The starting design was a 116-residue nanobody modelled against a DUF4248 domain-containing protein from Bacteroidaceae. All structures and binding effects described here were computed, not measured.

Target sequence: MKKEEETFAIRTYDKAELASLYCPGREPGAALQNLYRWIRRIPRLTEELNATGYNKYRHCYLKQEVEIIVKYLGEP

Starting nanobody: EVQLVESGGGLVQPGRSLTLSCAASGFTLEFTTMGWYRQAPGKQRELVAAIRRESTKYADSVKGRFTISRDNAKNSIYLQMNSLRPEDTALYYCAAIWHLLGLSYWGQGTQVTVSS

Folding the sequences together gives this model.
Amino acid sequence: MKKEEETFAIRTYDKAELASLYCPGREPGAALQNLYRWIRRIPRLTEELNATGYNKYRHCYLKQEVEIIVKYLGEP
Amino acid sequence: EVQLVESGGGLVQPGRSLTLSCAASGFTLEFTTMGWYRQAPGKQRELVAAIRRESTKYADSVKGRFTISRDNAKNSIYLQMNSLRPEDTALYYCAAIWHLLGLSYWGQGTQVTVSS
């Protein structure tokens, strides 16, 4: 049986789900810590996220937040 | 702010080699589609080589002669051009492309001239 090709789309993602797209083959928690680290290292990314009213305790990134992340980190 | 700065162009004889560099700022390269394009006088701009993550793609006319690479630490991409031919003469552009966001940024270009 053939696997379907994995694709990334701009939409809302669970944070661990998005992190796994950037860091395939990593344990989801480790991938998430990497994504947090990459975001923190780019002050303008954090500034734009916060300007949207971003809630860091939510389990997902909304579509607008994913757009911002992709603008700075690239398309996974 | 996104900025792409090409360098390394010049006049070289056929059969010689040249390395182009593109320094990027305002975004990280690893997951961004980066590419080298070229435009010769009177012709349309064409893809020469592209890189994203571990994948590379080349125009048929340069395959085996040109190599694209990325150095994430320097936030730069390179184009190694070997066995240059007069038809490689063109203005070479570095580009960054976000296909899903519909965004692209382009450098100012660096001239490569291959002639006797």

Residues are numbered sequentially along each chain, not by an antibody scheme. The binder's three variable loops gathered around the target's C-terminal end. In CDR1, F27 and T28 met target Y72, while F31 lay against target Y22, W38 and G74. In CDR2, R52 hydrogen-bonded to the backbone of target E75 and P76. In CDR3, W98 and L101 rested on the target helix bearing V70 and K71, L100 reached target F8, A9 and I10, and the backbone of H99, L100 and L101 hydrogen-bonded to target E75.

The first variant, T28K, replaced a threonine that hydrogen-bonded to the backbone of target Y72 and L73. Judged against the starting design, its predicted hold was firmer. The lysine kept the backbone-to-backbone bond with Y72 and traded the side-chain bonds for packing against target W38 and L73, while binder L103 gained contact with target K71. Lysine's long hydrocarbon stem probably suited the nonpolar patch. T28K was carried forward.

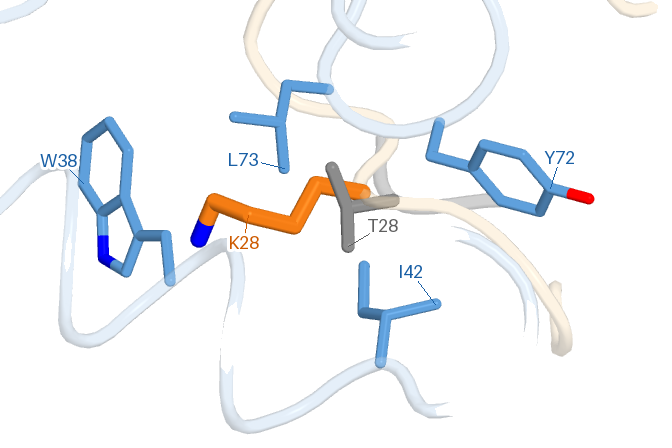
T28K beside target W38, I42, Y72 and L73, with the old side chain gray, the new one orange and target residues blue. Throughout, dashed lines are the polar contacts of just the one model drawn; the text follows the consensus of the predictions, so the two can differ.

L101H changed a CDR3 leucine lying against target E67, V70 and K71. It was predicted to leave the binder binding far less tightly. No reliable pose emerged, so the new contacts were unknown. A polar ring may have matched V70 and the stems of its charged neighbours less well than leucine did.

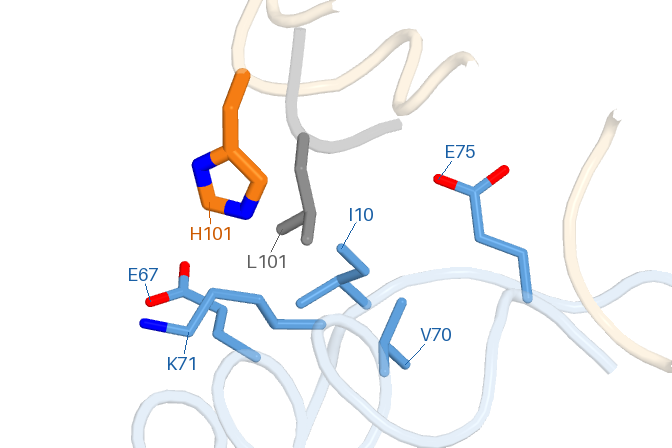
L101H laid onto the earlier design's pose, with target I10, E67, V70, K71 and E75.

T32V altered a CDR1 threonine that only grazed target G74. With it adopted, the target was expected to be held far more tightly, and it was kept. Valine also just grazed G74, so the contacts did not explain the gain. Exchanging a hydroxyl for a methyl might have steadied the loop itself.

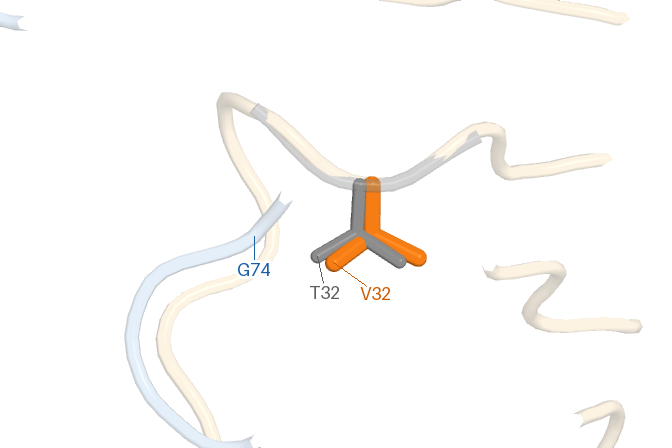
T32V beside target G74.

K28R+R53K changed the lysine on target W38 and L73, along with a CDR2 arginine that brushed target P76. In the modelling, this binder outperformed the best design so far. R28 kept the lysine's contacts, K53 settled against P76, and binder F31 added packing on target E75. With both charges preserved, a closer fit was the likely reason, though neither substitution could be credited alone. Both were carried forward alongside T32V.

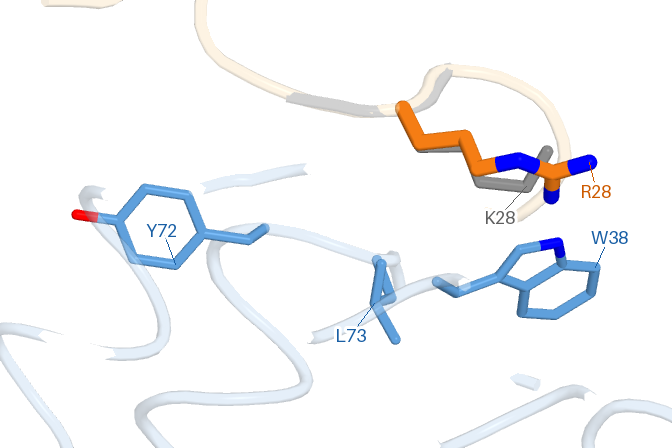
K28R with target W38, Y72 and L73.

L103D put an aspartate in place of the CDR3 leucine touching target K71. Compared with the best design so far, the computed grip was looser. Although opposite in charge to K71, the aspartate found no lasting target contact. This suggested that the lysine had been useful here as a surface to pack against.

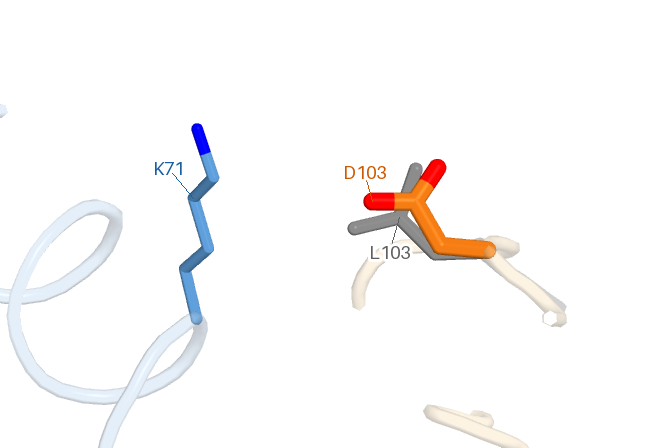
L103D beside target K71.

R52K+L100H changed the arginine bonded to the backbone of target E75 and P76, and the leucine then resting on target F8, I10 and E75. The pair left predicted binding much weaker. K52 reached only E75, while H100 kept the leucine's contacts and added hydrogen bonds to E75 and the F8 backbone. Binder F31 lost its packing on E75 and P76, and binder W98 its bond to target K71. The new bonds apparently could not offset these losses, for which either substitution might have been responsible.

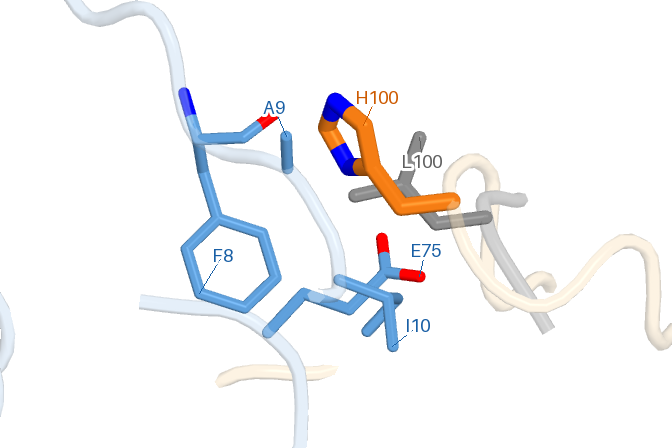
L100H with target F8, A9, I10 and E75.

F31I replaced the CDR1 phenylalanine that by then spanned target Y22, W38, G74, E75 and P76 and paired with the E75 backbone. With this change, the target was predicted to be held far more weakly. The variant could not be placed with confidence. A shorter, branched side chain probably could not bridge the target's aromatic rings and its tail, even though it was hydrophobic.

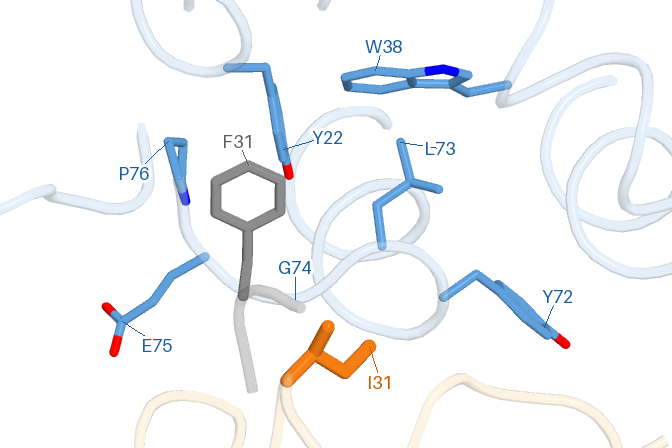
F31I among target Y22, W38 and Y72 through P76.

R28P+L100A altered the arginine on target W38 and L73 and the leucine on target F8, I10 and E75. Assessed computationally, the binder fell far short of the best design so far. P28 touched only L73, and binder F27 came off target Y72. A100 kept its backbone bond to E75 but no longer packed against it. Proline has no backbone NH, which could explain why position 28 lost its bond to Y72, and alanine offered less surface, but the two effects could not be separated.

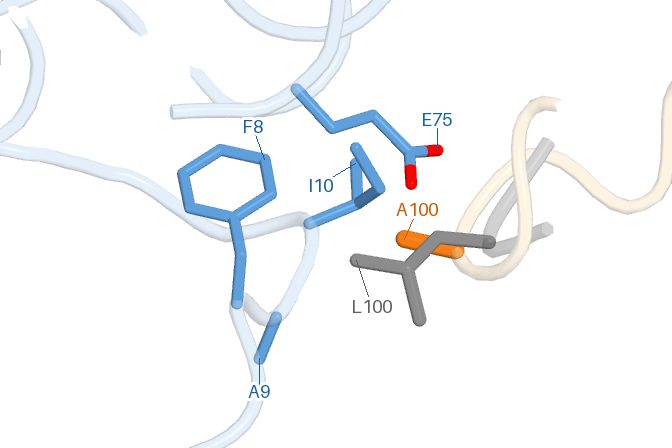
L100A with target F8, A9, I10 and E75.

R52L+L101K replaced the arginine bonded to the target's last two residues and the leucine that now touched target I10 as well as E67, V70 and K71. Against the best design so far, the modelled hold was far looser, and there was no dependable pose. Leucine cannot make side-chain hydrogen bonds, and lysine would have brought a charge close to I10 and V70. Either could have done the damage.

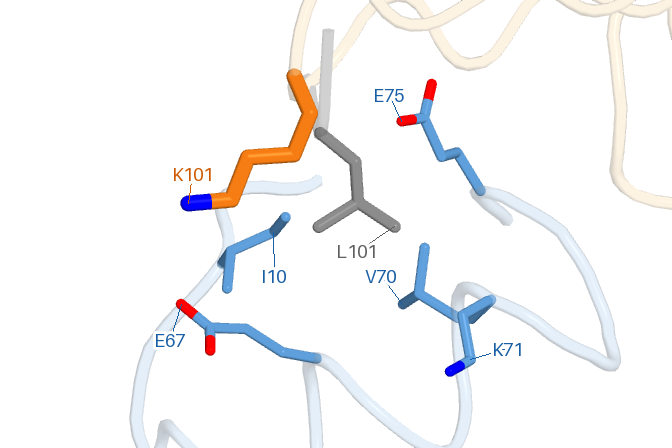
L101K laid onto the earlier design's pose, with target I10, E67, V70, K71 and E75.

L100S changed only the leucine on target F8, I10 and E75. By prediction, it left the binder binding less tightly. Serine added a hydrogen bond to E75 but gave up F8. Binder L101 also lost its backbone bond to E75, and binder L103 its contact with target K71. Nonpolar bulk seemed to be worth more here than an extra polar bond.

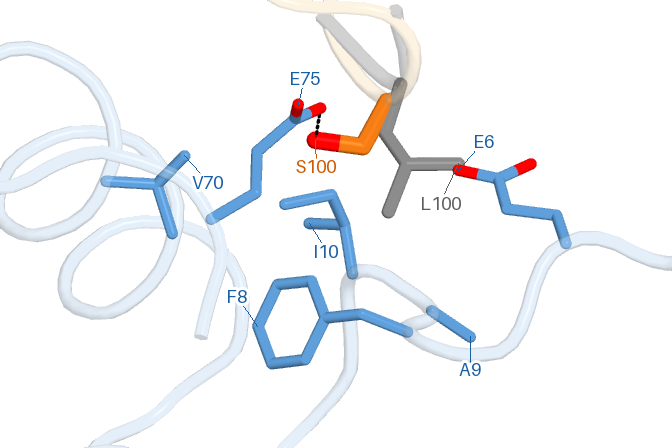
L100S with target E6, F8, A9, I10, V70 and E75.

F31P exchanged the phenylalanine between target Y22, W38 and the tail for proline. Had it been adopted, the expected hold on the target would have been far weaker. No trustworthy pose was obtained. Proline removed both the aromatic ring and the backbone NH, so the packing and the pairing with target E75 may have suffered together.

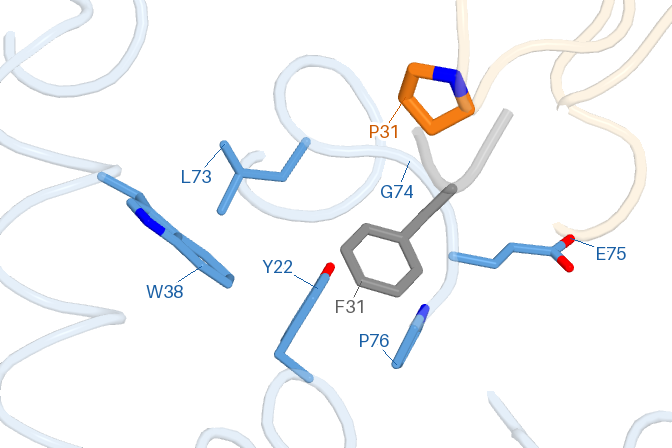
F31P among target Y22, W38 and L73 through P76.

W98Q replaced the CDR3 tryptophan that covered target V70, K71 and E75 and hydrogen-bonded to the backbone of the first two. In predicted binding, it greatly underperformed the best design so far. Glutamine preserved those bonds but none of the packing. Binder R52 and H99 lost their bonds to target P76 and E75, respectively, and binder L101 left target I10. The broad ring therefore seemed to matter, perhaps also by supporting its neighbours.

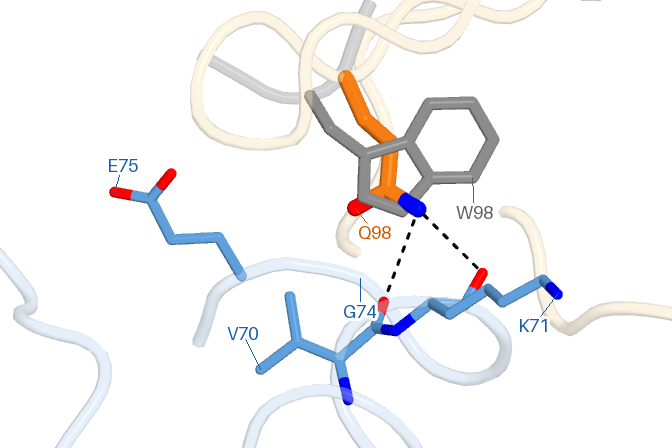
W98Q with target V70, K71, G74 and E75.

R28N+H99T changed the arginine on target W38 and L73 and a CDR3 histidine whose backbone bonded to target E75. Set beside the best design so far, its predicted hold was looser. Both positions kept their backbone bonds, and N28 still touched L73 but no longer reached W38. That loss was a plausible cause, although H99T could also have contributed.

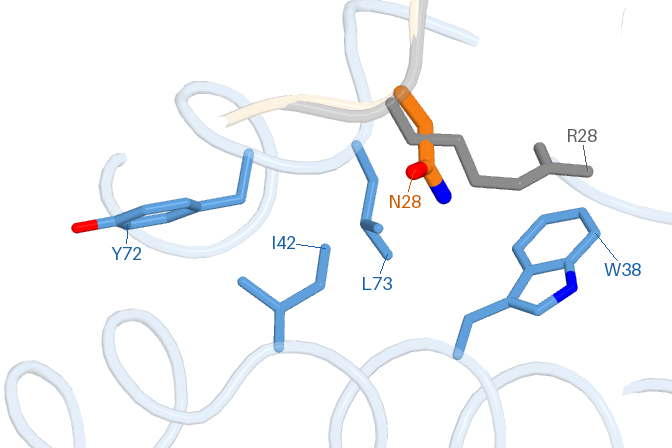
R28N with target W38, I42, Y72 and L73.

G26M added a side chain to a CDR1 glycine that scarcely met target Y72. It left the binder binding about as tightly in the prediction, and it was not kept. Methionine lay against target R44, but this peripheral contact apparently brought no net benefit.

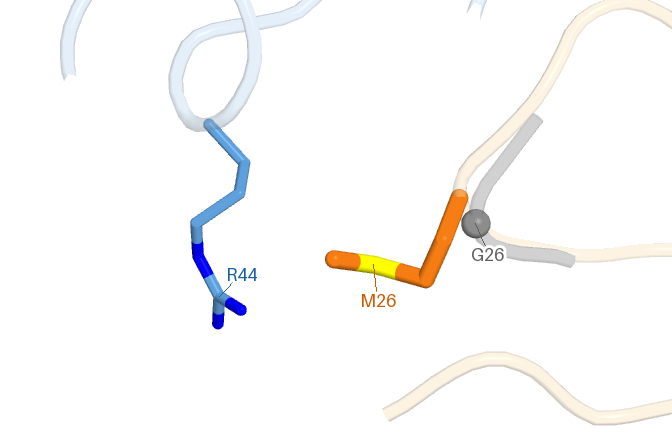
G26M beside target R44.

R52Y put tyrosine in place of the arginine bonded to the backbone of target E75 and P76. With it, the target was expected to be held about equally tightly. Tyrosine made bonds to both residues too, suggesting that reach and a hydrogen-bond donor mattered more than positive charge. The arginine stayed.

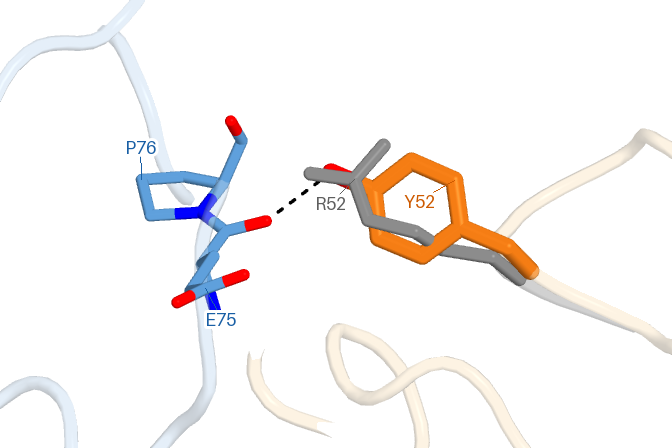
R52Y with target E75 and P76.

L101D introduced aspartate where leucine touched target I10, E67, V70 and K71. As modelled, the binder performed far below the best design so far and had no convincing pose. A negative charge near target E67 and E75 was probably unwelcome, but histidine and lysine had also featured in poor variants, so losing leucine's nonpolar fit was the simpler shared explanation.

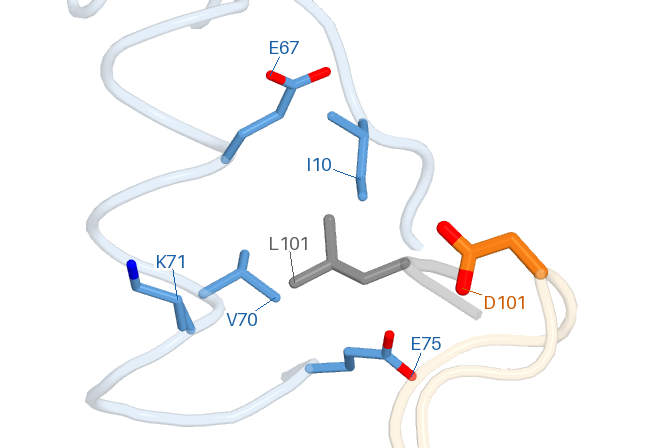
L101D laid onto the earlier design's pose, with target I10, E67, V70, K71 and E75.

W98R swapped the tryptophan over target V70, K71 and E75 for arginine. Judged against the best design so far, the computed hold was far looser. Arginine merely brushed E75 despite their opposite charges. Binder R28 lost target W38, and binder F31 and H99 each lost a contact with E75. As with glutamine, a flexible polar chain seemed unable to stand in for the ring.

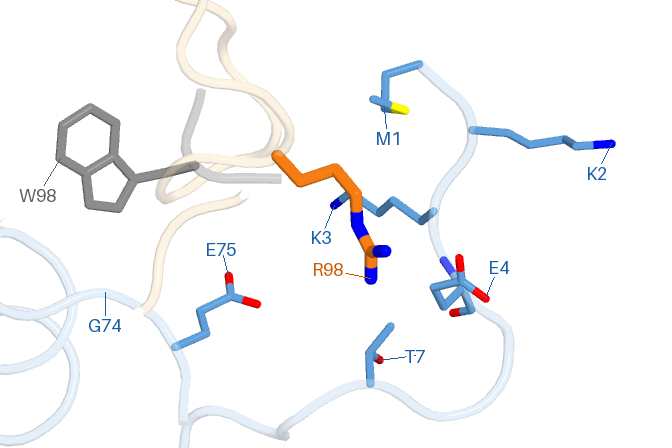
W98R with target M1 through E4, T7, G74 and E75.

The best design overall carried T28R+T32V+R53K relative to the start. It was predicted to bind far better than the starting nanobody, and its interface was modelled with confidence.

Final sequence: EVQLVESGGGLVQPGRSLTLSCAASGFRLEFVTMGWYRQAPGKQRELVAAIRKESTKYADSVKGRFTISRDNAKNSIYLQMNSLRPEDTALYYCAAIWHLLGLSYWGQGTQVTVSS

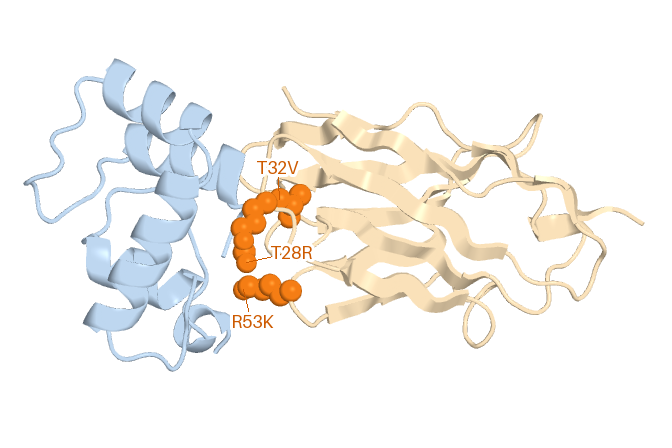
The whole final complex, with the target pale blue, the binder pale orange and the side chains of T28R+T32V+R53K as orange spheres.

Taken together, the predictions favored a binder that surrounded target E75 with backbone hydrogen bonds and covered the nearby nonpolar surfaces. Binder positions 31, 98, 100 and 101 carried the interface. They called for an aromatic ring at 31 against target Y22 and W38, tryptophan at 98 over target V70 and K71, and leucines at 100 and 101 against target F8, I10 and V70.

Around this core, the predictions favored a long side chain at binder position 28 that reached target W38, valine at 32, and leucine at 103 against target K71. Position 52 accepted arginine or tyrosine as a donor to the target's terminal backbone, and lysine at 53 was supported only in combination with R28. They argued against removing either ring, putting proline at 31, or trading the CDR3 leucines for small, polar or charged residues, even when the exchange offered an extra hydrogen bond or a complementary charge.